Student: Which surface of the target, a ricin B lectin domain-containing protein, does this antibody Fv cover?

Target: MTTAAAAGTTDDTETQPPYAVEDFGYPDAEGILKEKGIVLRRGDGHITLTDCSAPHQIQVWTLQNTEGRYCFRVTGKTGYLSLEVNRVHAIRTDDRAVRASLTTDGKTTTVDVPKDDYKPVGEGDQKDPRPAVLVELKVTG

Starting Fv: VH: QVQLVQSGAEVKKPGASVKVSCKAFGYTFTNYSIHWVRQAPGQGLEWVGWIIPERGDTRYAQKFQGRVTMTRDTSISTAYMELSRLRSDDTAVYYCARGIFLTFLYLDSWGQGTMVTVSS VL: DIQMTQSPSSVSASVGDRVTIACQASQYLNKWLNWYQQRPGKAPQLLIYKASTLQSGVPSRFSGSGSGTDFTLTINSLQPEDFATYYCQQAAFLSYTFGGGTKLEIK

Predicted complex (target, then binder):
């Protein structure tokens, strides 16, 4: 619980705690890093790495690995995953909308990808192509 | 206007290599992928591989792994495909084509094709 | 590897007819499938992408439909310039795969 008592000081914070999301470290993250080359940090269990030949709802296209992408299964209506994928250049979705957080040159921005669509990002961004690191996926619809 | 112009026809013997060029006009060469697709006489289209010109990353179809090399020279907006150890069944028209983003979602502009004939 | 199967392999039709060409994928593609037209002696040209979106300049008599593994290209009111071979192509994975093609011959 956590409350934002930012400012104050004197304040009193109160009372109602801030919204809390239950999450935990991604199971076997060290083994996955060794075997698949992806850093998975924390999540709520609703977004999980899967083989791209299995059912999945999110594809992260990257120059980081030889298969060119990582695929994620979404179970449920919401979901959250903190991770690191270097050199991401597109995010594609099936029947879930996603907000992705990307870091370029030390600054983090968000990109919304509607259902059944895609968004070029990072080196794939035609207006400002720069290497980007995907640091968060959040299911938004 | 986006245009891809390829080098002329080649006749080669089995065992030789061929290098086909593809020069791009009318767009920023380093912002799009270049794909190579071939078509044997009377046959369908077969994807050979792609290159991303900005950094030179490549991916080849498994059938061509070890025999194809794709390169580019960004100073003259030109991509190249070299195919080695040629066989008679490599006789085909070889096309270059532009992918709309660095991800090869679809090929929206195609070169005119280069006929490569491999005969003894 | 993904297999793309087109049917029929060829079809003859008259000007004004409606023609339907099918494409089936061995794996789920969502809507990431494209269609190309290749006139004799010419390079292929993009006709439809994302299963049903017409490329700029393509006449409205062309339409695409489908999702998942089964897709259809339809040409309404066939015209003489539609004599060509049509290819589907999957764009769900980094390695492209084309169907075997459907040759449309106009009587």
């Amino acid at each position: 619980m956590t409350t934002a008592a930012a400012a104050g000081t004197t304040d009193d914070t109160e009372t109602q705690p801030p919204y809390a999301v239950e999450d935990f470290g991604y199971p076997d993250a060290e083994g996955i890093l060794k075997e698949k080359g992806i850093v998975l940090r924390r999540g709520d269990g609703h977004i999980t790495l899967t083989d791209c030949s299995a059912p999945h709802q999110i594809q992260v296209w990257t120059l980081q690995n030889t298969e060119g992408r990582y695929c994620f299964r979404v179970t449920g209506k919401t979901g959250y995953l903190s991770l690191e994928v270097n050199r991401v250049h597109a995010i594609r979705t099936d029947d879930r909308a996603v907000r992705a957080s990307l870091t370029t040159d030390g600054k983090t921005t968000t990109v919304d990808v509607p259902k059944d669509d895609y968004k070029p990002v990072g080196e794939g961004d035609q207006k400002d192509p720069r290497p980007a690191v995907l640091v968060e996926l959040k299911v938004t619809g | 206007q986006v245009q891809l112009v390829q080098s002329g026809a080649e006749v080669k013997k089995p065992g030789a290599s061929v290098k086909v060029s593809c020069k791009a006009f009318g767009y920023t060469f380093t912002n799009y992928s270049i794909h190579w697709v071939r078509q044997a006489p009377g046959q369908g289209l077969e994807w050979v591989g792609w290159i991303i010109p900005e950094r030179g990353d490549t991916r080849y179809a498994q059938k061509f792994q070890g025999r194809v090399t794709m390169t580019r020279d960004t100073s003259i907006s030109t991509a190249y495909m070299e195919l080695s150890r040629l066989r008679s069944d490599d006789t085909a028209v070889y096309y270059c084509a532009r992918g709309i983003f660095l991800t090869f979602l679809y090929l929206d502009s195609w070169g005119q094709g280069t006929m490569v004939t491999v005969s003894s | 590897d993904i297999q793309m199967t087109q049917s029929p392999s060829s079809v003859s039709a008259s000007v004004g007819d409606r023609v339907t060409i099918a494409c089936q994928a061995s794996q789920y593609l969502n809507k990431w499938l494209n269609w190309y037209q290749q006139r004799p002696g010419k390079a292929p040209q993009l006709l439809i992408y994302k299963a049903s979106t017409l490329q700029s300049g393509v006449p409205s008599r062309f339409s695409g439909s489908g999702s998942g593994t089964d897709f259809t290209l339809t040409i309404n009111s066939l015209q003489p310039e539609d004599f060509a071979t049509y290819y589907c192509q999957q764009a769900a994975f980094l390695s492209y795969t084309f169907g075997g093609g459907t040759k449309l011959e106009i009587k």

Tutor: A patch of strands and flanking loops, mixing aromatic and charged side chains. All structures and outcomes here are computed predictions, not assay results. Numbering is sequential along each chain; binder residues carry VH or VL, and the rest are the target's. Each round is ranked against the best design so far, the reference.

Student: Are VL F93S and S95L, together in CDR-L3, likely to strengthen binding?

Tutor: The start has no reliable pose, so the old contacts are unknown. Yes, likely, and by a lot; this becomes the reference. VL Ser93 only grazes Trp61 and Arg69, and VL Leu95 makes no lasting contact, so the contacts don't explain the gain, and neither mutation can be credited alone.

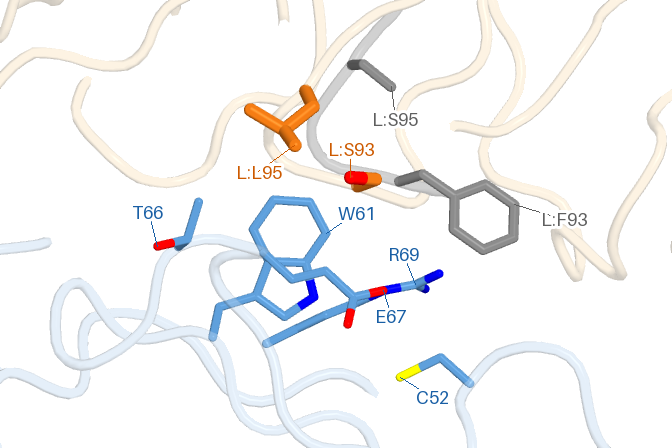
VL F93S and S95L near Trp61 and Arg69, with old side chains gray, new ones orange and target residues blue. In every panel, a dashed line is a polar contact in that particular model; only those that persist from model to model count as bonds in the text.

Student: In CDR-H2, VH Arg55 salt-bridges Glu123 and rests on Pro131 near Arg87, while VH Arg59 hydrogen-bonds to the Leu63 and Asn65 backbone. Does the binder attach better after VH R55L and R59K?

Tutor: No, it is predicted to attach far less well, with no dependable pose. Losing either arginine's polar contacts could be responsible.

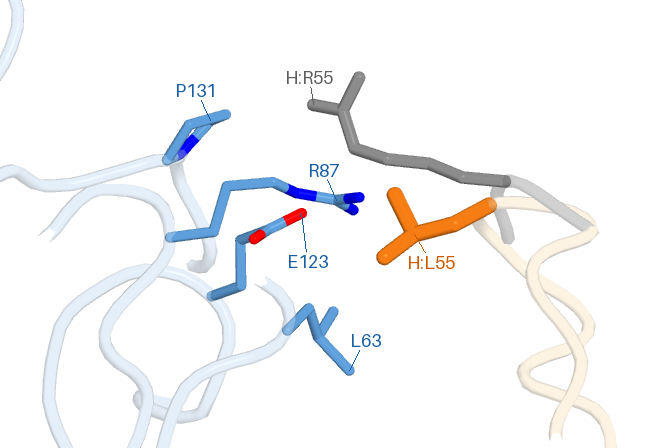
VH R55L, laid onto the earlier pose, near Arg87, Glu123 and Pro131.

Student: VL Trp32 in CDR-L1 lies against Arg92, Asp117 and Tyr118. Is binding gained or reduced with W32D?

Tutor: Neither; predicted binding is about unchanged, so the reference stays. The aspartate salt-bridges Arg92, perhaps offsetting the lost ring packing and two lost hydrogen bonds from its loop neighbours.

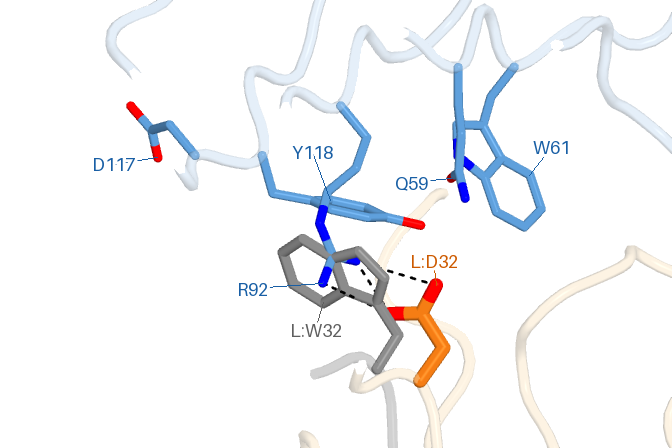
VL W32D beside Arg92, Asp117 and Tyr118.

Student: VH Thr103 in CDR-H3 has a backbone hydrogen bond to Arg92 and touches Tyr118 and Pro120. What's the outcome of T103I?

Tutor: No meaningful shift is predicted. Isoleucine meets His89 while VH Phe104 loses it, plausibly an even trade.

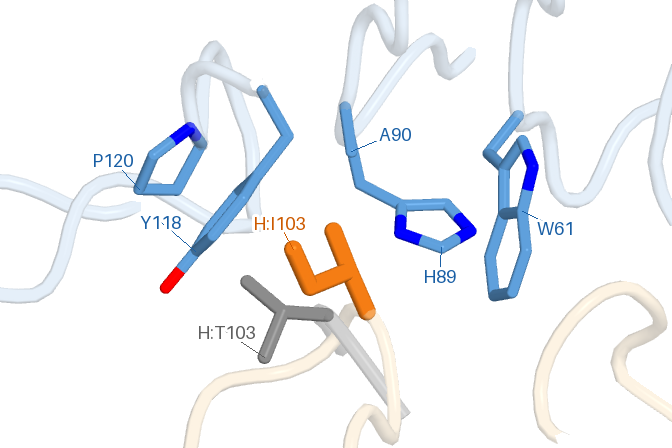
VH T103I among His89, Tyr118 and Pro120.

Student: VH Trp50 in CDR-H2 sits against Leu63. Is W50L likely to strengthen binding?

Tutor: No, probably neutral. Leucine finds no steady partner, while VH Arg59 picks up Thr66, so the ring's contact seems dispensable.

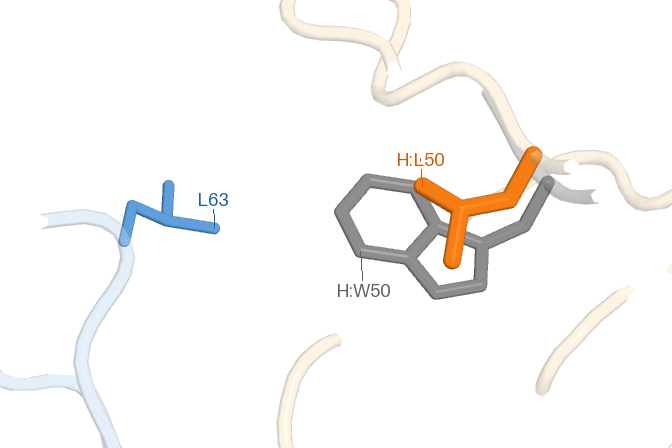
VH W50L next to Leu63.

Student: VH Asp57 in CDR-H2 forms a salt bridge with Arg87. Does the binder attach better after D57K?

Tutor: No, far less well in the prediction, which gives no trustworthy pose. Lysine presumably replaces attraction to Arg87 with repulsion.

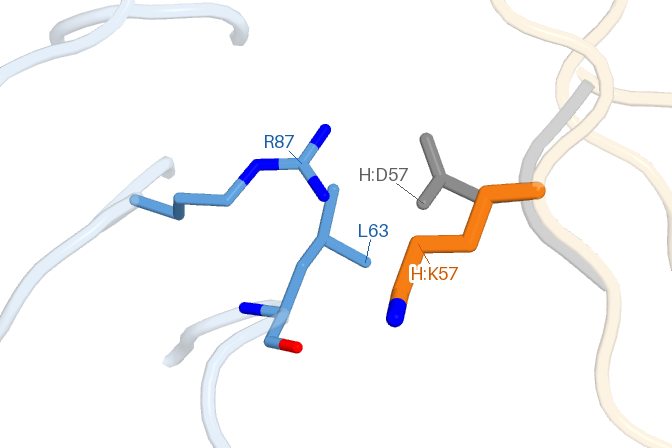
VH D57K, laid onto the earlier pose, near Leu63 and Arg87.

Student: VH Phe104 in CDR-H3 packs against Trp61 and His89. Is binding gained or reduced with F104L?

Tutor: Neither, as modelled. Leucine merely brushes Arg92 and Tyr118, while VH Asn31 gains a hydrogen bond to the Gln126 backbone, which may compensate.

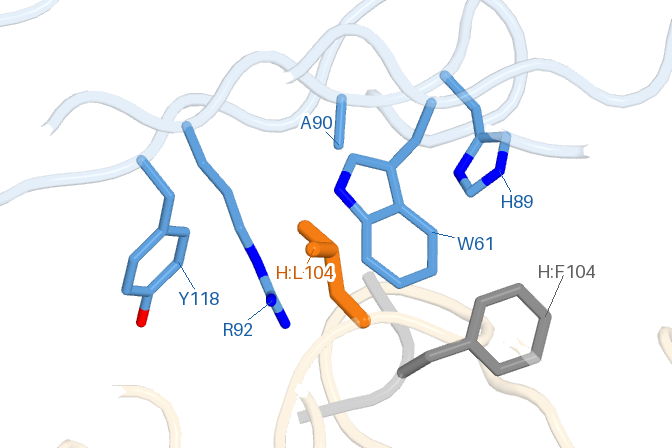
VH F104L among Trp61, His89, Arg92 and Tyr118.

Student: What's the outcome of VH D57Y, replacing Arg87's salt-bridge partner with tyrosine?

Tutor: A large predicted reduction, without a reliable pose. Tyrosine is uncharged, so repulsion cannot be the whole story at this position; bulk or the missing bridge may matter.

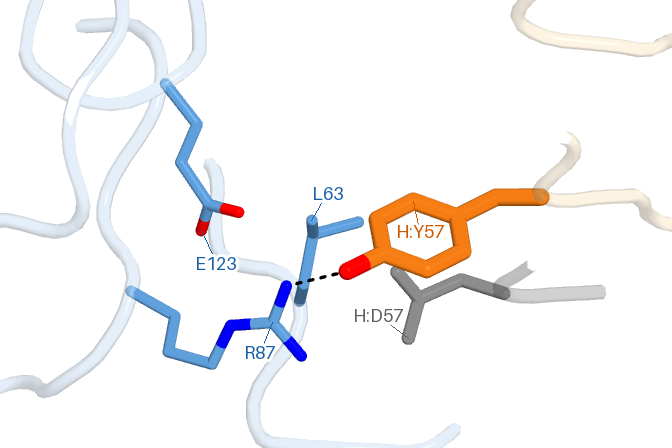
VH D57Y near Leu63, Arg87 and Glu123.

Student: Is VH R59T, removing the arginine that bonds to the Leu63 and Asn65 backbone, likely to strengthen binding?

Tutor: No, it probably weakens it greatly. Threonine keeps no consistent contact and seems too short to reach that backbone.

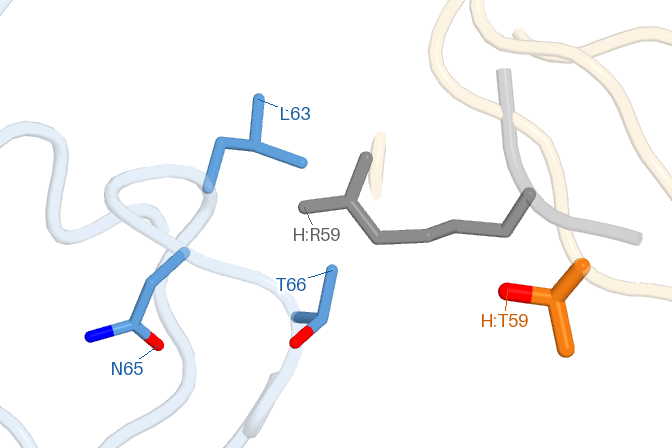
VH R59T near Leu63, Asn65 and Thr66.

Student: Does the binder attach better after VH D57G, which leaves no side chain opposite Arg87?

Tutor: No, it is expected to attach far less well, and its pose is uncertain. Glycine adds no bulk, which points to the lost salt bridge, though a looser loop could contribute.

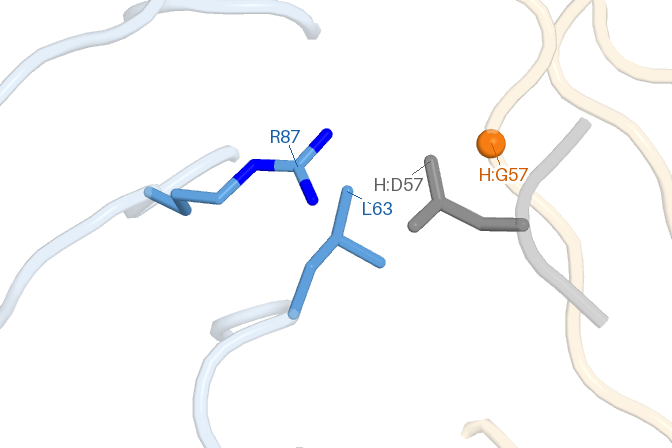
VH D57G near Leu63 and Arg87.

Student: VL Leu94 in CDR-L3 touches Trp61, Gly68 and His89. Is binding gained or reduced with L94T?

Tutor: Gained, by prediction, and this becomes the reference. Threonine stays against Trp61 and Gly68 and hydrogen-bonds to the Glu67 backbone, while VL Asn30 gains a bond to Asp116. A small polar side chain may suit this loop's exposed backbone.

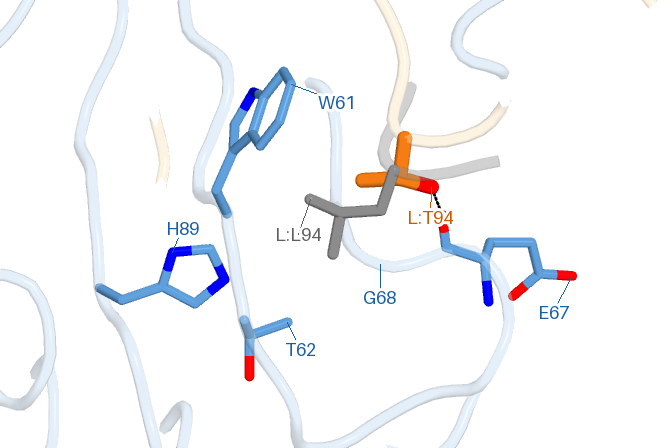
VL L94T among Trp61, Glu67, Gly68 and His89.

Student: VH Asp57 bridges to Arg87 and now touches Leu63, close to Glu123; VL Asn30 in CDR-L1 hydrogen-bonds to Asp94 and Asp116. What's the outcome of VH D57L with VL N30G?

Tutor: A large computed reduction. Leucine only skims Leu63, and glycine hardly reaches Asp94. The missing salt bridge may suffice to explain it, so the glycine's own effect is unknown.

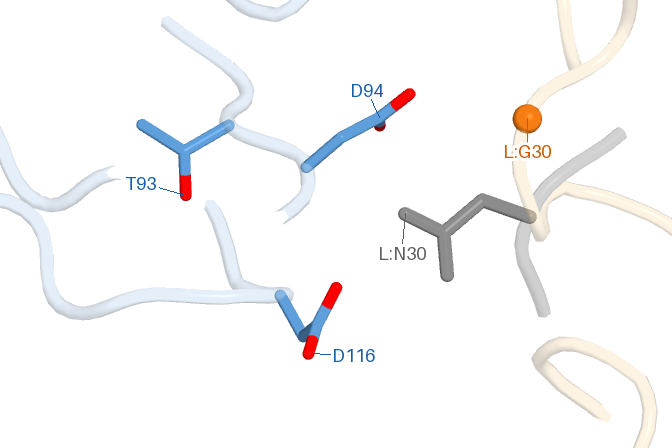
VL N30G near Thr93, Asp94 and Asp116.

Student: VH Arg59 now bonds to the Thr66 and Glu67 backbone and leans on Glu67. Is R59D likely to strengthen binding?

Tutor: No, it probably weakens it sharply, and no convincing pose emerges. Aspartate is short, cannot donate those hydrogen bonds, and may repel Glu67.

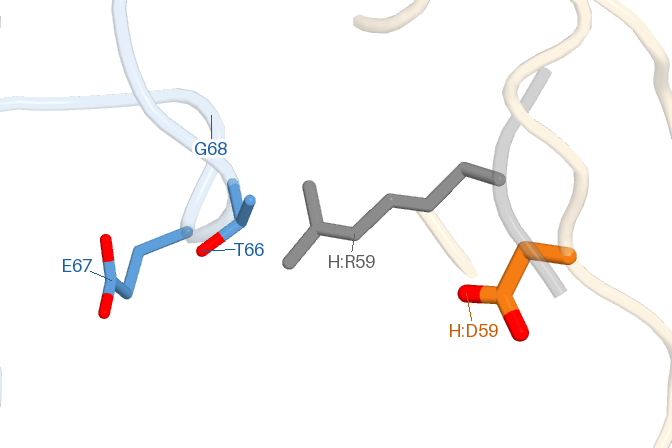
VH R59D near Thr66, Glu67 and Gly68.

Student: VL Thr94 contacts Trp61, Gly68 and the Glu67 backbone. Does the binder attach better after T94F?

Tutor: No, it is modelled as attaching less well. Phenylalanine packs against all three but lacks the hydrogen bond, and may be too bulky here.

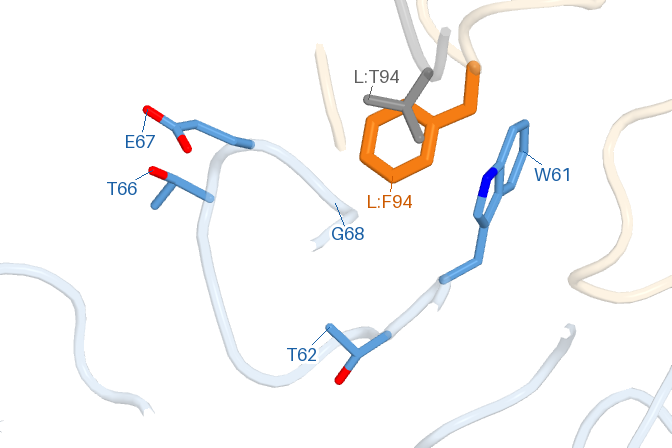
VL T94F beside Trp61, Glu67 and Gly68.

Student: VH Phe101 in CDR-H3 rests on Gln126. Is binding gained or reduced with F101R?

Tutor: A gain is predicted, making this the reference. Arginine hydrogen-bonds to the Glu123 and Asp125 backbone, has a backbone bond to Gln126, and lies against Pro129. A long, positive donor plausibly suits this acidic loop. Elsewhere, VL Thr94 loses its bond to Glu67.

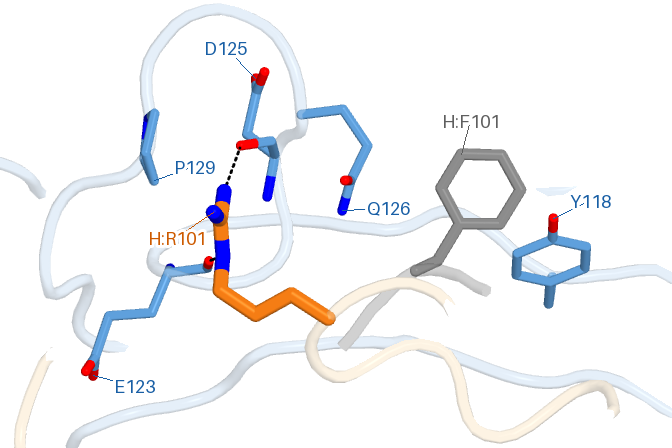
VH F101R among Glu123, Asp125, Gln126 and Pro129.

Student: VH Asp57 still pairs with Arg87 and touches Leu63. What's the outcome of D57F?

Tutor: A large reduction is expected. Phenylalanine keeps the Leu63 contact but not the salt bridge, and CDR-H3 loses contacts with Gln126 and Leu63. Packing apparently cannot replace the charge.

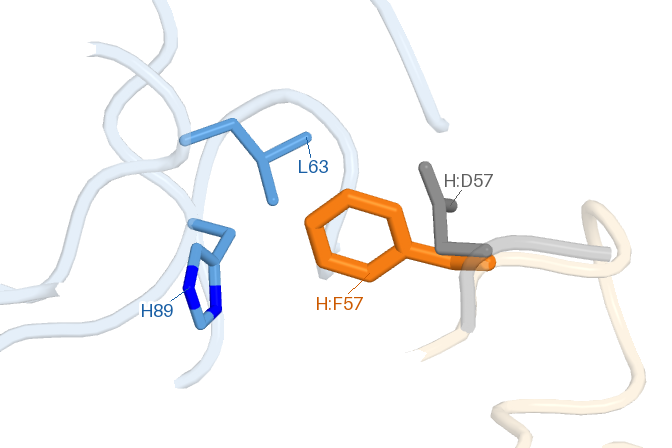
VH D57F near Leu63 and His89, with the old binder laid onto the new pose.

Student: VL Thr94 now touches only Trp61. Is T94Y likely to strengthen binding?

Tutor: No, it probably weakens it, although tyrosine reaches both Trp61 and Gly68. The reference already lacks the Glu67 bond, so threonine's advantage may lie partly in its small size.

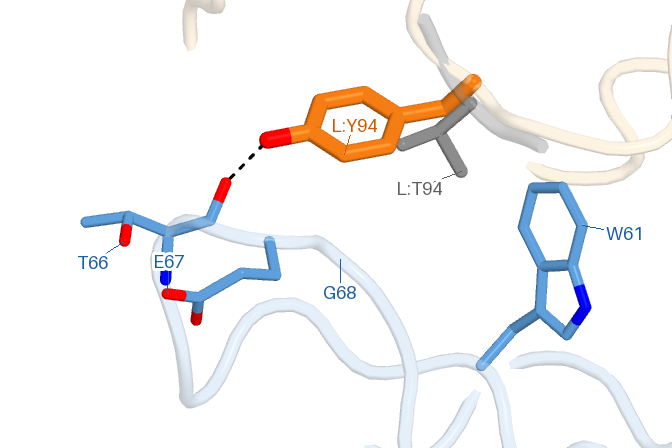
VL T94Y beside Trp61, Glu67 and Gly68.

Student: Which design ranks highest overall?

Tutor: The one carrying VL F93S, L94T and S95L with VH F101R. It ranks far above the start, and its interface is confidently predicted.

Its sequence: VH: QVQLVQSGAEVKKPGASVKVSCKAFGYTFTNYSIHWVRQAPGQGLEWVGWIIPERGDTRYAQKFQGRVTMTRDTSISTAYMELSRLRSDDTAVYYCARGIRLTFLYLDSWGQGTMVTVSS VL: DIQMTQSPSSVSASVGDRVTIACQASQYLNKWLNWYQQRPGKAPQLLIYKASTLQSGVPSRFSGSGSGTDFTLTINSLQPEDFATYYCQQAASTLYTFGGGTKLEIK

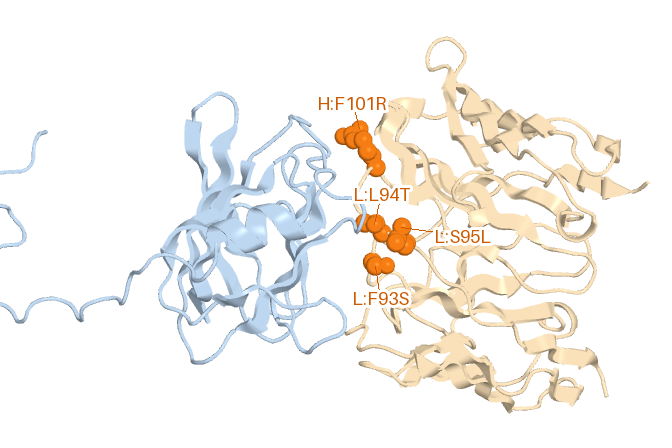
The final complex, target pale blue and binder pale orange, with side chains that differ from the start as orange spheres.

Student: What does this target want from a binder?

Tutor: The predictions favor aspartate at VH 57, facing Arg87, and arginines at VH 59 and 101, long enough to hydrogen-bond to the backbone around Asn65 and Asp125 respectively. They favor a compact threonine at VL 94, beside Trp61. VL Ser93 and Leu95 are supported only as a pair, and VH Arg55, which bridges to Glu123, is never changed alone.

VH 50, 103 and 104 and VL 32 each tolerate the one replacement tried, without gain. The predictions argue against removing the negative charge at VH 57, shortening VH 59, or placing an aromatic ring at VL 94.